The target is the Veg protein from Bacillota.

Target sequence: MGDNNILKQIKSDLDSFVGQEVKLKANQGRRKIIERQGVLESTYPKVFVVKVEGNQTPRRMSYSYADVLTETVEIEIKKNQMKIGCITV

Starting antibody Fv, numbered sequentially along each chain: VH: QVQLVQSGAEVKKPGASVKVSCKGSGYTLTNPFLHWVRQAPGQRLEWIGEIILNVGAAKYNQKFKGRVTLTVDISASTAYMELSSLRSEDTAVYYCAREMILEYGDAIAIWGQGTLVTVSS VL: DVVMTQSPLSLPVTPGEPASISCRSSQSLDDGFFPSYLNWYLQKPGQSPQLLIYGASNRASGVPDRFSGSGSGTDFTLKISRVEAEDVGVYYCMQDRYFPLTFGQGTKVEIK

This is the structural model for those sequences.
């Protein structure tokens, strides 16, 4: 119940930034963090898609809203430096 | 080499449904985005929607909202497009098409052979 | 929906001569970060579409270098430096910046 509302809020926040340039930080395992830049391409009911800069080429990547909640991926809107899914006390 | 093999041609009556299959073979180096596109006789190509194969999430062209359903059976490496409430205007060749990881980005590059769906009264 | 407009719609050519196809979009296909979201396909008679150009100017694998793409924003061009008999078919531009993905009307290239 509460987690489902938080996931819907993450989606709603991302909906408003479709088309915006973003920064992604993703945990690659073994405490390896990879930071990439990209564009928030679209949202789906349970996942969103980012076109990210790869080593040599851009790639379409999908992440779940749960990945944002668990901080498996961090997504920040580049224009205003807003981190999506941050909960303040 | 990645190949997409589609189910055979279908003849349907108005109001029926059709389910077209698209079986992939090859490898896992492609990205997971699969698209469906149709082409009515003498008309331009028209995008129906896409499905993210590893998640099952789909996005649809609103022209088809409520009539099209995209699904995937990951264990069979097969995607499906079901179109319901068929009309004569739905007579077309239906393609599945997959994005490939290319040297300078991803693009739709691998197309199935097409499936002719004929809707006649 | 983004409207894609091709010109000409019919292009009879003499083998060995150049050909040029224009594609205009109703909205910019540039996001300021990645290559333009414009692709070109060739559909030969009786065949599925095949990718020629992606990202406005990048040739797909196996595509001869007589094919080149250019443009940005809303105006794009496909050029064939010397048309061969095997180049006949219908050429489509397609945009993949906005959903739904949309195609141009097609340009039928045929030998004169």
């Amino acid at each position: 119940m509460g987690d489902n509302n938080i996931l819907k809020q993450i989606k709603s926040d991302l909906d408003s930034f479709v088309g915006q340039e973003v920064k992604l930080k993703a945990n690659q395992g073994r405490r390896k963090i990879i930071e990439r830049q990209g564009v928030l391409e679209s949202t789906y009911p349970k996942v969103f898609v980012v076109k990210v800069e790869g080593n040599q080429t851009p790639r379409r990547m999908s992440y779940s809203y749960a990945d944002v909640l668990t901080e498996t991926v961090e997504i920040e809107i580049k224009k205003n430096q807003m981190k999506i899914g941050c909960i303040t006390v | 080499q990645v190949q997409l093999v589609q189910s055979g041609a279908e003849v349907k009556k108005p109001g029926a449904s059709v389910k077209v299959s698209c079986k992939g073979s090859g490898y896992t180096l492609t990205n997971p985005f699969l698209h469906w596109v149709r082409q009515a006789p003498g008309q331009r190509l028209e995008w129906i929607g896409e499905i993210i194969l590893n998640v099952g999430a789909a996005k649809y062209n609103q022209k088809f909202k409520g009539r099209v359903t995209l699904t995937v059976d990951i264990s069979a490496s097969t995607a499906y497009m079901e179109l319901s409430s068929l009309r004569s205007e739905d007579t077309a060749v239906y393609y599945c098409a997959r994005e490939m990881i290319l040297e300078y980005g991803d693009a739709i590059a691998i197309w199935g052979q097409g499936t002719l769906v004929t809707v006649s009264s | 929906d983004v409207v894609m407009t091709q010109s000409p719609l019919s292009l009879p050519v003499t083998p060995g001569e150049p050909a040029s196809i224009s594609c205009r979009s109703s909205q910019s296909l540039d996001d300021g970060f990645f290559p333009s979201y414009l692709n070109w396909y060739l559909q030969k008679p009786g065949q599925s579409p095949q990718l020629l150009i992606y990202g406005a100017s990048n040739r797909a694998s196996g595509v001869p270098d007589r094919f080149s793409g250019s443009g940005s924003g809303t105006d794009f061009t496909l050029k064939i430096s010397r048309v061969e008999a095997e180049d006949v078919g219908v050429y489509y531009c397609m945009q993949d910046r906005y959903f739904p993905l949309t195609f141009g009307q097609g340009t039928k290239v045929e030998i004169k």

All structures and binding effects described here are predicted by computation, not measured.

Step 1 combines heavy-chain p.Phe33Met/p.Glu99Asp/p.Asp106Leu with light-chain p.Phe99Leu. Versus the starting design, its parent, the variant is predicted to bind far worse. In the parent, heavy-chain Glu99 and Asp106 of CDR-H3 form salt bridges with target Arg60 and Arg59, respectively. Heavy-chain Phe33 rests against target Val49 and Arg60, and light-chain Phe99 against Ser42. The variant cannot be placed reliably, so the cause is uncertain, though disturbing both acids and both rings at once may leave too little support.

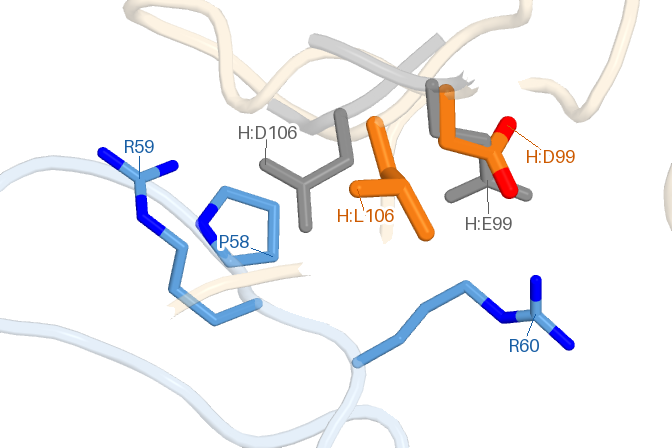
Heavy-chain p.Asp106Leu/p.Glu99Asp is laid onto the parent's pose, with old side chains gray, new ones orange, and target Pro58, Arg59 and Arg60 blue. These views use one predicted model apiece and draw its polar contacts as dashes; only those that persist from model to model count as bonds in the text.

Step 2 makes heavy-chain p.Tyr104Lys/p.Asp106Glu and light-chain p.Asp31Met/p.Leu101Tyr. By the model's reckoning, this variant is a stronger binder, and it becomes the parent. In CDR-L1, Asp31 only grazed target Val39, whereas Met31 lies against Val39 and Gly19, a surface that plausibly prefers a nonpolar partner. Heavy-chain Glu106 keeps the hydrogen bond to the target Arg60 backbone but trades the Arg59 contacts for packing against Arg60. Heavy-chain Lys104 and light-chain Tyr101 make only glancing contact. Elsewhere, new hydrogen bonds join the heavy-chain Gly105 backbone to target Thr57, and light-chain Tyr37 to target Glu41. No single substitution can be credited.

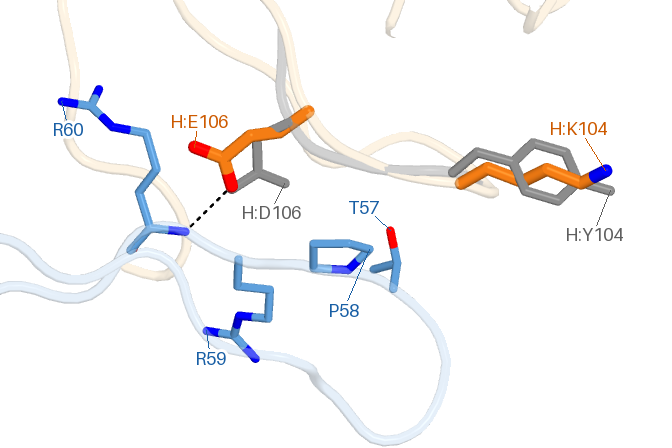
Heavy-chain p.Asp106Glu/p.Tyr104Lys is shown beside target Thr57, Pro58, Arg59 and Arg60.

Step 3 tests heavy-chain p.Glu50Tyr/p.Gly105Ala, and the predicted verdict is a large loss. The parent's Glu50, in CDR-H2, hydrogen-bonds to target Tyr44 and pairs with the charge of Arg60. Tyrosine cannot supply that charge, and alanine may restrict the loop where Gly105 reaches target Thr57. Both explanations are inferences, since no dependable model of the complex emerges.

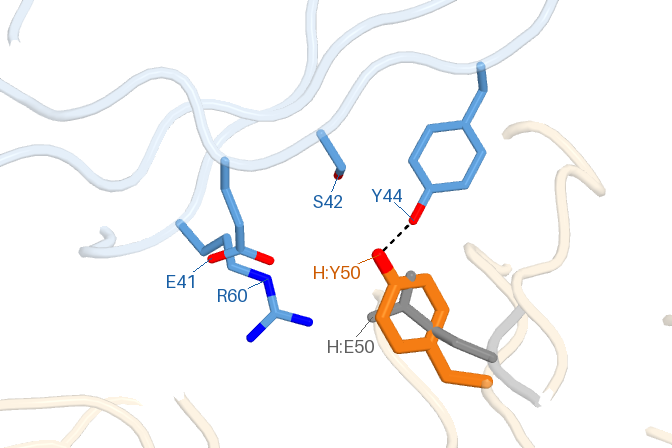
Heavy-chain p.Glu50Tyr is shown with target Glu41, Ser42, Tyr44 and Arg60.

In step 4, heavy-chain p.Leu34Met/p.Met100Ala is evaluated for its effect on binding, and the computed call is favorable. Neither position, in CDR-H1 and CDR-H3 respectively, touches the target consistently before or after. Heavy-chain Glu106 nevertheless exchanges its packing against target Arg60 for a salt bridge with Arg59, and light-chain Phe33 gains contact with target Gly38. The effect may be indirect, through the way the loops sit. Both substitutions are carried forward.

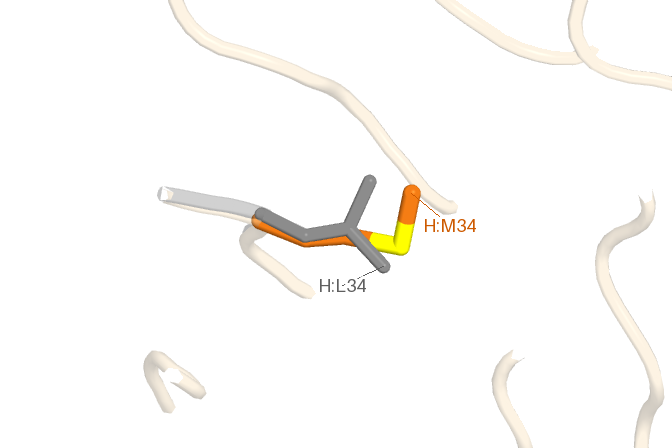
Heavy-chain p.Leu34Met is shown with no target residue near enough to draw.

Step 5 enters heavy-chain p.Ile101Asp/p.Glu106Asn with light-chain p.Met31Val/p.Tyr37Arg; relative to the parent, predicted binding deteriorates sharply. Heavy-chain Asp101 gains a hydrogen bond to the target Arg59 backbone, but Asn106 lacks the salt bridge to Arg59 and the bond to the Arg60 backbone. Light-chain Val31 no longer reaches target Gly19. Light-chain Arg37 gives up the hydrogen bond to target Glu41 and brings a positive charge close to target Lys51, a likely source of repulsion.

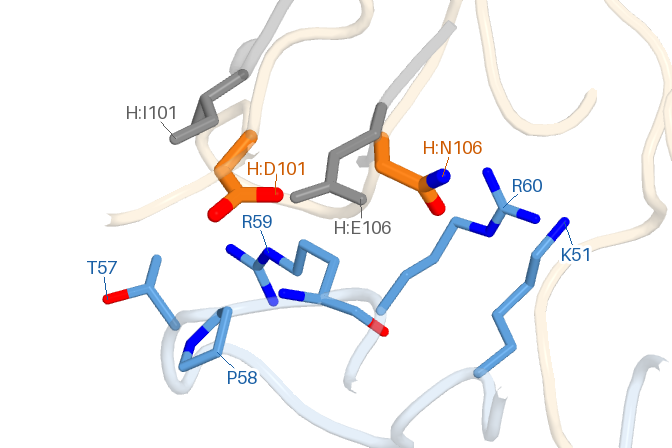
Heavy-chain p.Glu106Asn/p.Ile101Asp is shown near target Lys51 and the stretch from Thr57 to Arg60.

The modelled consequence of step 6, light-chain p.Met31Leu/p.Phe34Leu, is greatly weakened binding. The parent's Phe34 spreads across target Gly38, Val39, Lys51, Val52, Glu53 and Pro58. Leu34 retains only Val39, Lys51 and Pro58, while Leu31 loses target Gly19. CDR-H3 also sheds contacts with target Thr57 and Arg59. Both replacements are hydrophobic, which suggests that reach and shape matter here as well as nonpolar character.

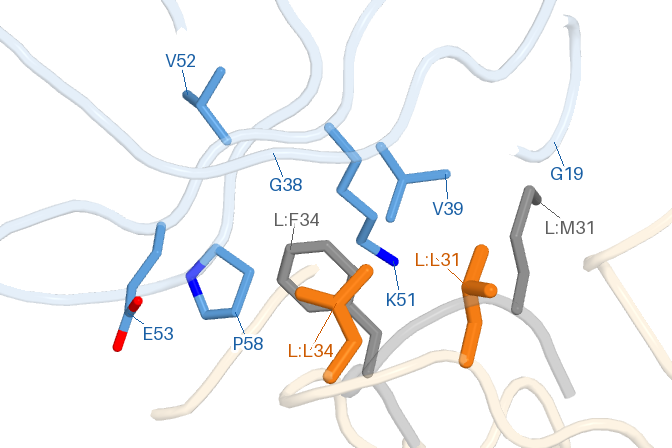
Light-chain p.Phe34Leu/p.Met31Leu is shown with target residues including Gly19, Val39, Lys51 and Pro58.

Step 7 pairs heavy-chain p.Phe33Trp with light-chain p.Phe34Met. Versus the parent, the variant is expected to bind worse. Trp33 still meets target Val49 and Arg60, but that arginine loses its salt bridge with heavy-chain Glu50 and its packing with Glu99, perhaps because the larger ring crowds it. Met34 covers the same reduced patch as leucine did. Either substitution could account for the decline.

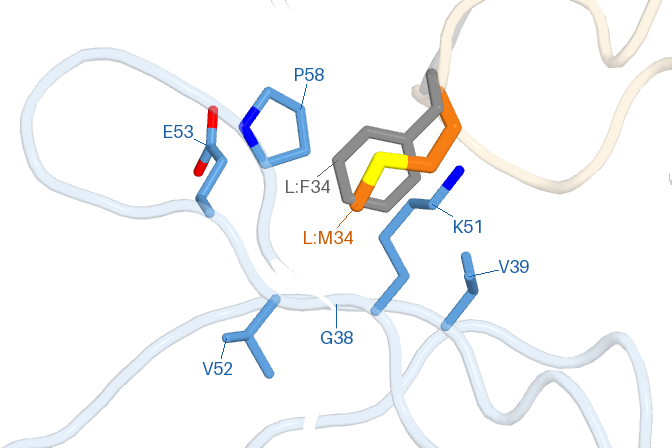
Light-chain p.Phe34Met is shown against target Gly38, Val39, Lys51, Val52, Glu53 and Pro58.

Step 8 joins heavy-chain p.Leu29Ser/p.Ala100Met to light-chain p.Met31Asn/p.Tyr37Arg. The model rates this variant a much weaker binder than the parent. The light-chain substitutions remove the methionine lying on target Gly19 and Val39, along with the tyrosine bonded to Glu41. The heavy-chain positions have no lasting target contact in the parent, although Met100 reverses part of step 4. The variant's placement is too uncertain for new contacts to be read.

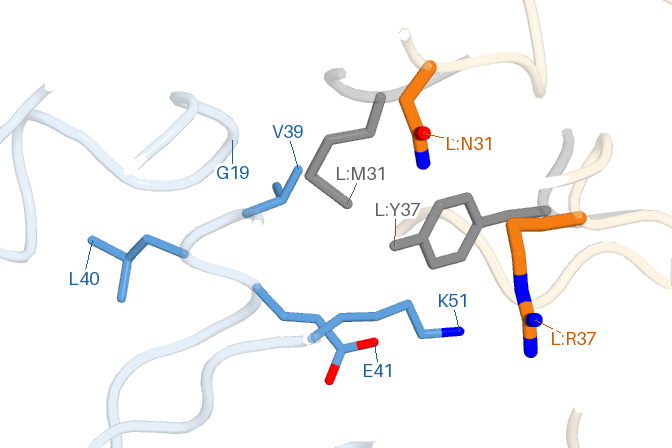
Light-chain p.Tyr37Arg/p.Met31Asn is shown with target Gly19, Val39, Leu40, Glu41 and Lys51.

Step 9 tests heavy-chain p.Glu50Val/p.Ile52Gln with light-chain p.Met31His/p.Phe99Val, and the computed verdict is a large loss. In the parent, heavy-chain Glu50 and Ile52 and light-chain Phe99 all meet target Tyr44. Valine at position 50 can form neither glutamate's hydrogen bond nor its salt bridge, and the other replacements make nonpolar contact residues smaller or more polar. This probably undermines the site around Tyr44, although no trustworthy bound structure is available to show it.

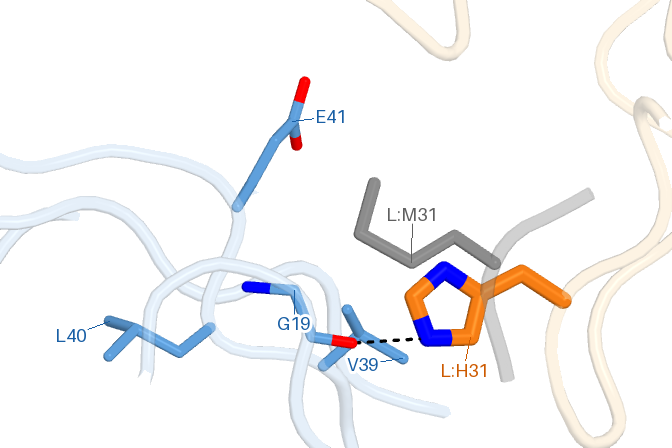
Light-chain p.Met31His is shown beside target Gly19, Val39, Leu40 and Glu41.

In step 10, heavy-chain p.Phe33Glu and light-chain p.Phe34Tyr are evaluated together, and the predicted call is strongly unfavorable. An acid near target Arg60 might seem attractive, but it replaces a ring that also covers nonpolar Val49, and the arginine already has acidic partners. Light-chain Tyr34 keeps its ring but adds a hydroxyl that may not fit. The model settles on no clear binding arrangement, and the two effects cannot be separated.

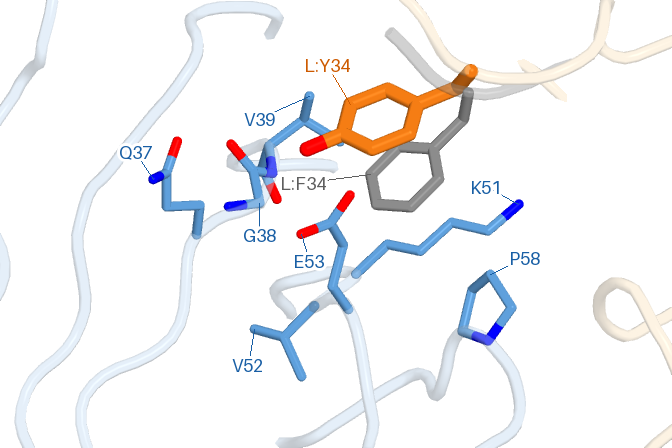
Light-chain p.Phe34Tyr is laid onto the parent's pose near target residues including Gln37, Val39, Lys51 and Pro58.

Step 11 introduces heavy-chain p.Glu50Met/p.Ile52Trp and light-chain p.Met31Ala/p.Phe99Gln; relative to the parent, modelled binding deteriorates severely. Methionine resembles glutamate in length but lacks the carboxylate that engages target Tyr44 and Arg60. Tryptophan adds bulk beside Tyr44, while the light-chain substitutions remove nonpolar surface that met target Gly19, Val39, Ser42 and Tyr44. Any of these may contribute, as the new complex cannot be modelled with confidence.

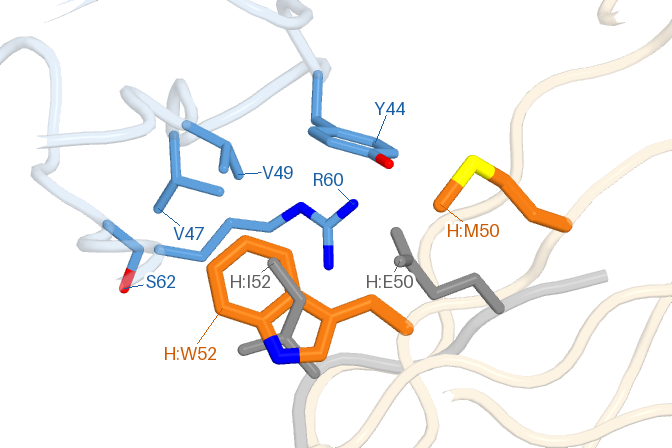
Heavy-chain p.Ile52Trp/p.Glu50Met is shown with target Tyr44, Val47, Val49, Arg60 and Ser62.

The predicted consequence of step 12, light-chain p.Leu29Val, is essentially preserved binding. Neither side chain at this CDR-L1 position makes sustained contact with the target, and the loop appears to tolerate the smaller hydrophobic residue. With no clear gain, the parent keeps Leu29.

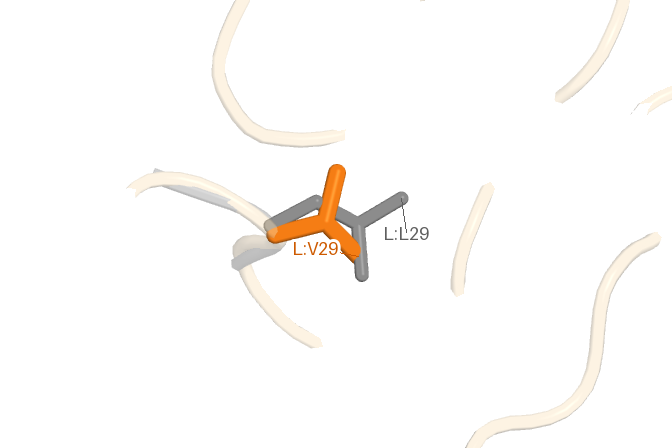
Light-chain p.Leu29Val is shown with no target residue within drawing range.

Step 13 makes heavy-chain p.Ile52Leu/p.Glu106Val. Versus the parent, it is predicted to bind about equally well. Leu52 maintains the contact with target Tyr44. Val106 loses the salt bridge to target Arg59 and the hydrogen bond to the Arg60 backbone, yet sits against Arg60. An acid at position 106 therefore seems dispensable in this setting, possibly because packing compensates. The parent is retained.

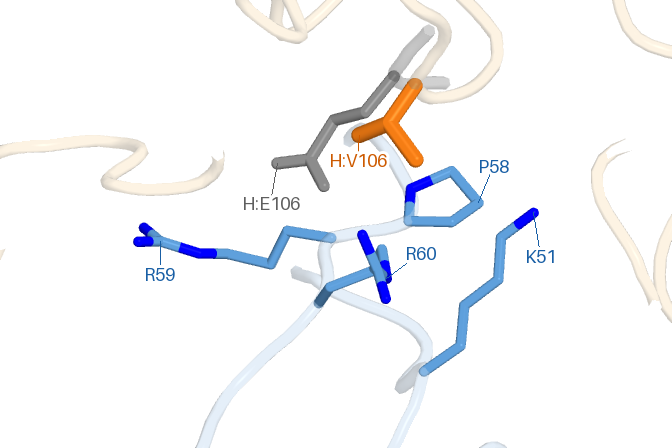
Heavy-chain p.Glu106Val is shown near target Lys51, Pro58, Arg59 and Arg60.

Step 14 combines heavy-chain p.Phe33Trp/p.Gly105Tyr/p.Glu106Asn with light-chain p.Phe33Arg. By the model's reckoning, the variant is a far weaker binder than the parent. Light-chain Phe33 lay across target Glu21, Gln37, Gly38 and Glu53. Arginine forms salt bridges with those glutamates but also approaches the like charge of target Lys78. The antibody shifts on the target, and heavy-chain positions 105 and 106 lose their hydrogen bonds to target Thr57 and Arg60. The new salt bridges apparently cannot offset the wider disruption.

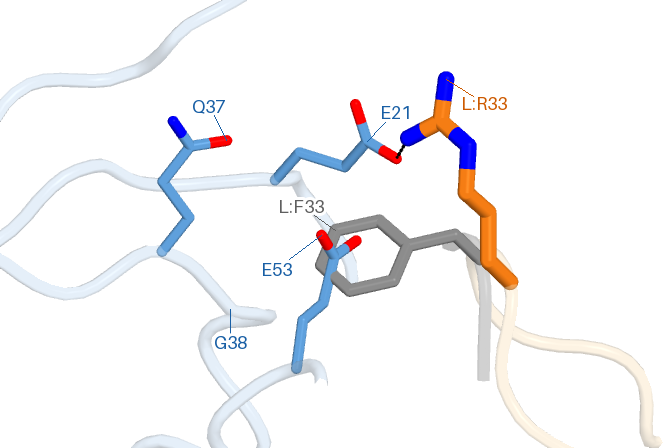
Light-chain p.Phe33Arg is shown with target Glu21, Gln37, Gly38 and Glu53.

Step 15 tests heavy-chain p.Asn31Ser, and the predicted verdict is a gain. In CDR-H1, Asn31 only brushed target Arg59, and Ser31 has no persistent contact. The neighbouring heavy-chain Thr30 loses its backbone hydrogen bond to Arg59, while heavy-chain Glu106 moves its packing from target Arg59 to Arg60. These contacts do not readily explain the gain, but it belongs to this substitution alone, which is kept.

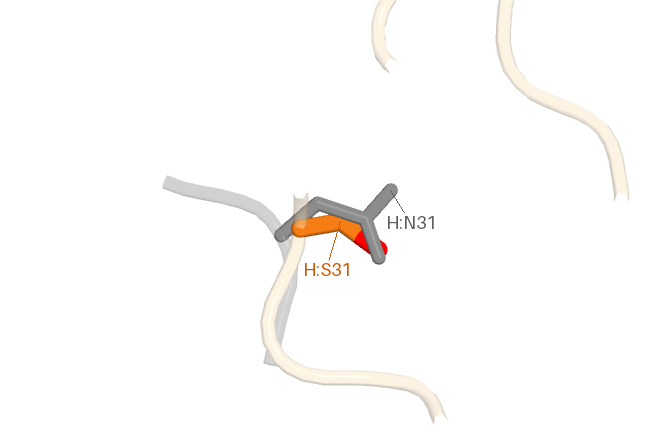
Heavy-chain p.Asn31Ser is shown with no target residue close enough to appear.

The best design overall carries heavy-chain p.Asn31Ser/p.Leu34Met/p.Met100Ala/p.Tyr104Lys/p.Asp106Glu and light-chain p.Asp31Met/p.Leu101Tyr. It is predicted to bind far better than the starting design, and its interface is modelled with confidence.

Its sequence is: VH: QVQLVQSGAEVKKPGASVKVSCKGSGYTLTSPFMHWVRQAPGQRLEWIGEIILNVGAAKYNQKFKGRVTLTVDISASTAYMELSSLRSEDTAVYYCAREAILEKGEAIAIWGQGTLVTVSS VL: DVVMTQSPLSLPVTPGEPASISCRSSQSLDMGFFPSYLNWYLQKPGQSPQLLIYGASNRASGVPDRFSGSGSGTDFTLKISRVEAEDVGVYYCMQDRYFPYTFGQGTKVEIK

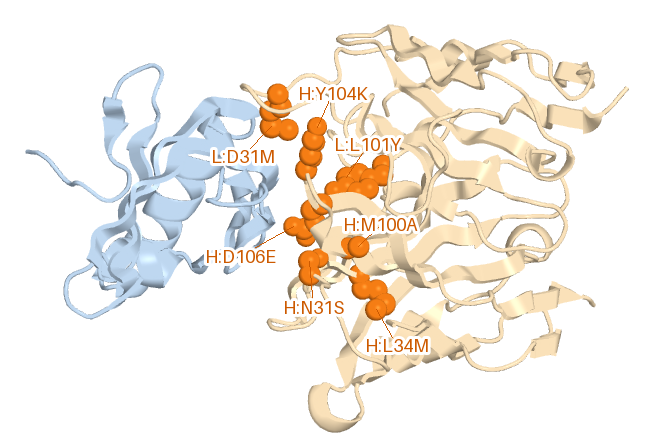
The whole final complex shows the target in pale blue, the binder in pale orange, and side chains that differ from the start as orange spheres.

Against this target, the predictions favor a heavy chain that surrounds target Arg60 with the acids Glu50 and Glu99 and the ring of Phe33. Target Tyr44 is best served by the hydrogen bond with Glu50 and an aliphatic side chain at heavy-chain position 52. The CDR-H3 backbone bonds to target Thr57, with glycine apparently preferred at position 105, while position 106 can accept glutamate or valine. In the light chain, the predictions favor Met31, Phe33 and Phe34 spread over the surface around target Gly38 and Val39, with Tyr37 bonded to target Glu41 and Phe99 against target Ser42. Substitutions just outside the interface, as at heavy-chain positions 31, 34 and 100, can also help.

The predictions disfavor variants that remove the charge of heavy-chain Glu50, replace the contacting phenylalanines, or place arginine beside target Lysines 51 or 78. Because those changes always come with others, each is a caution rather than an isolated effect.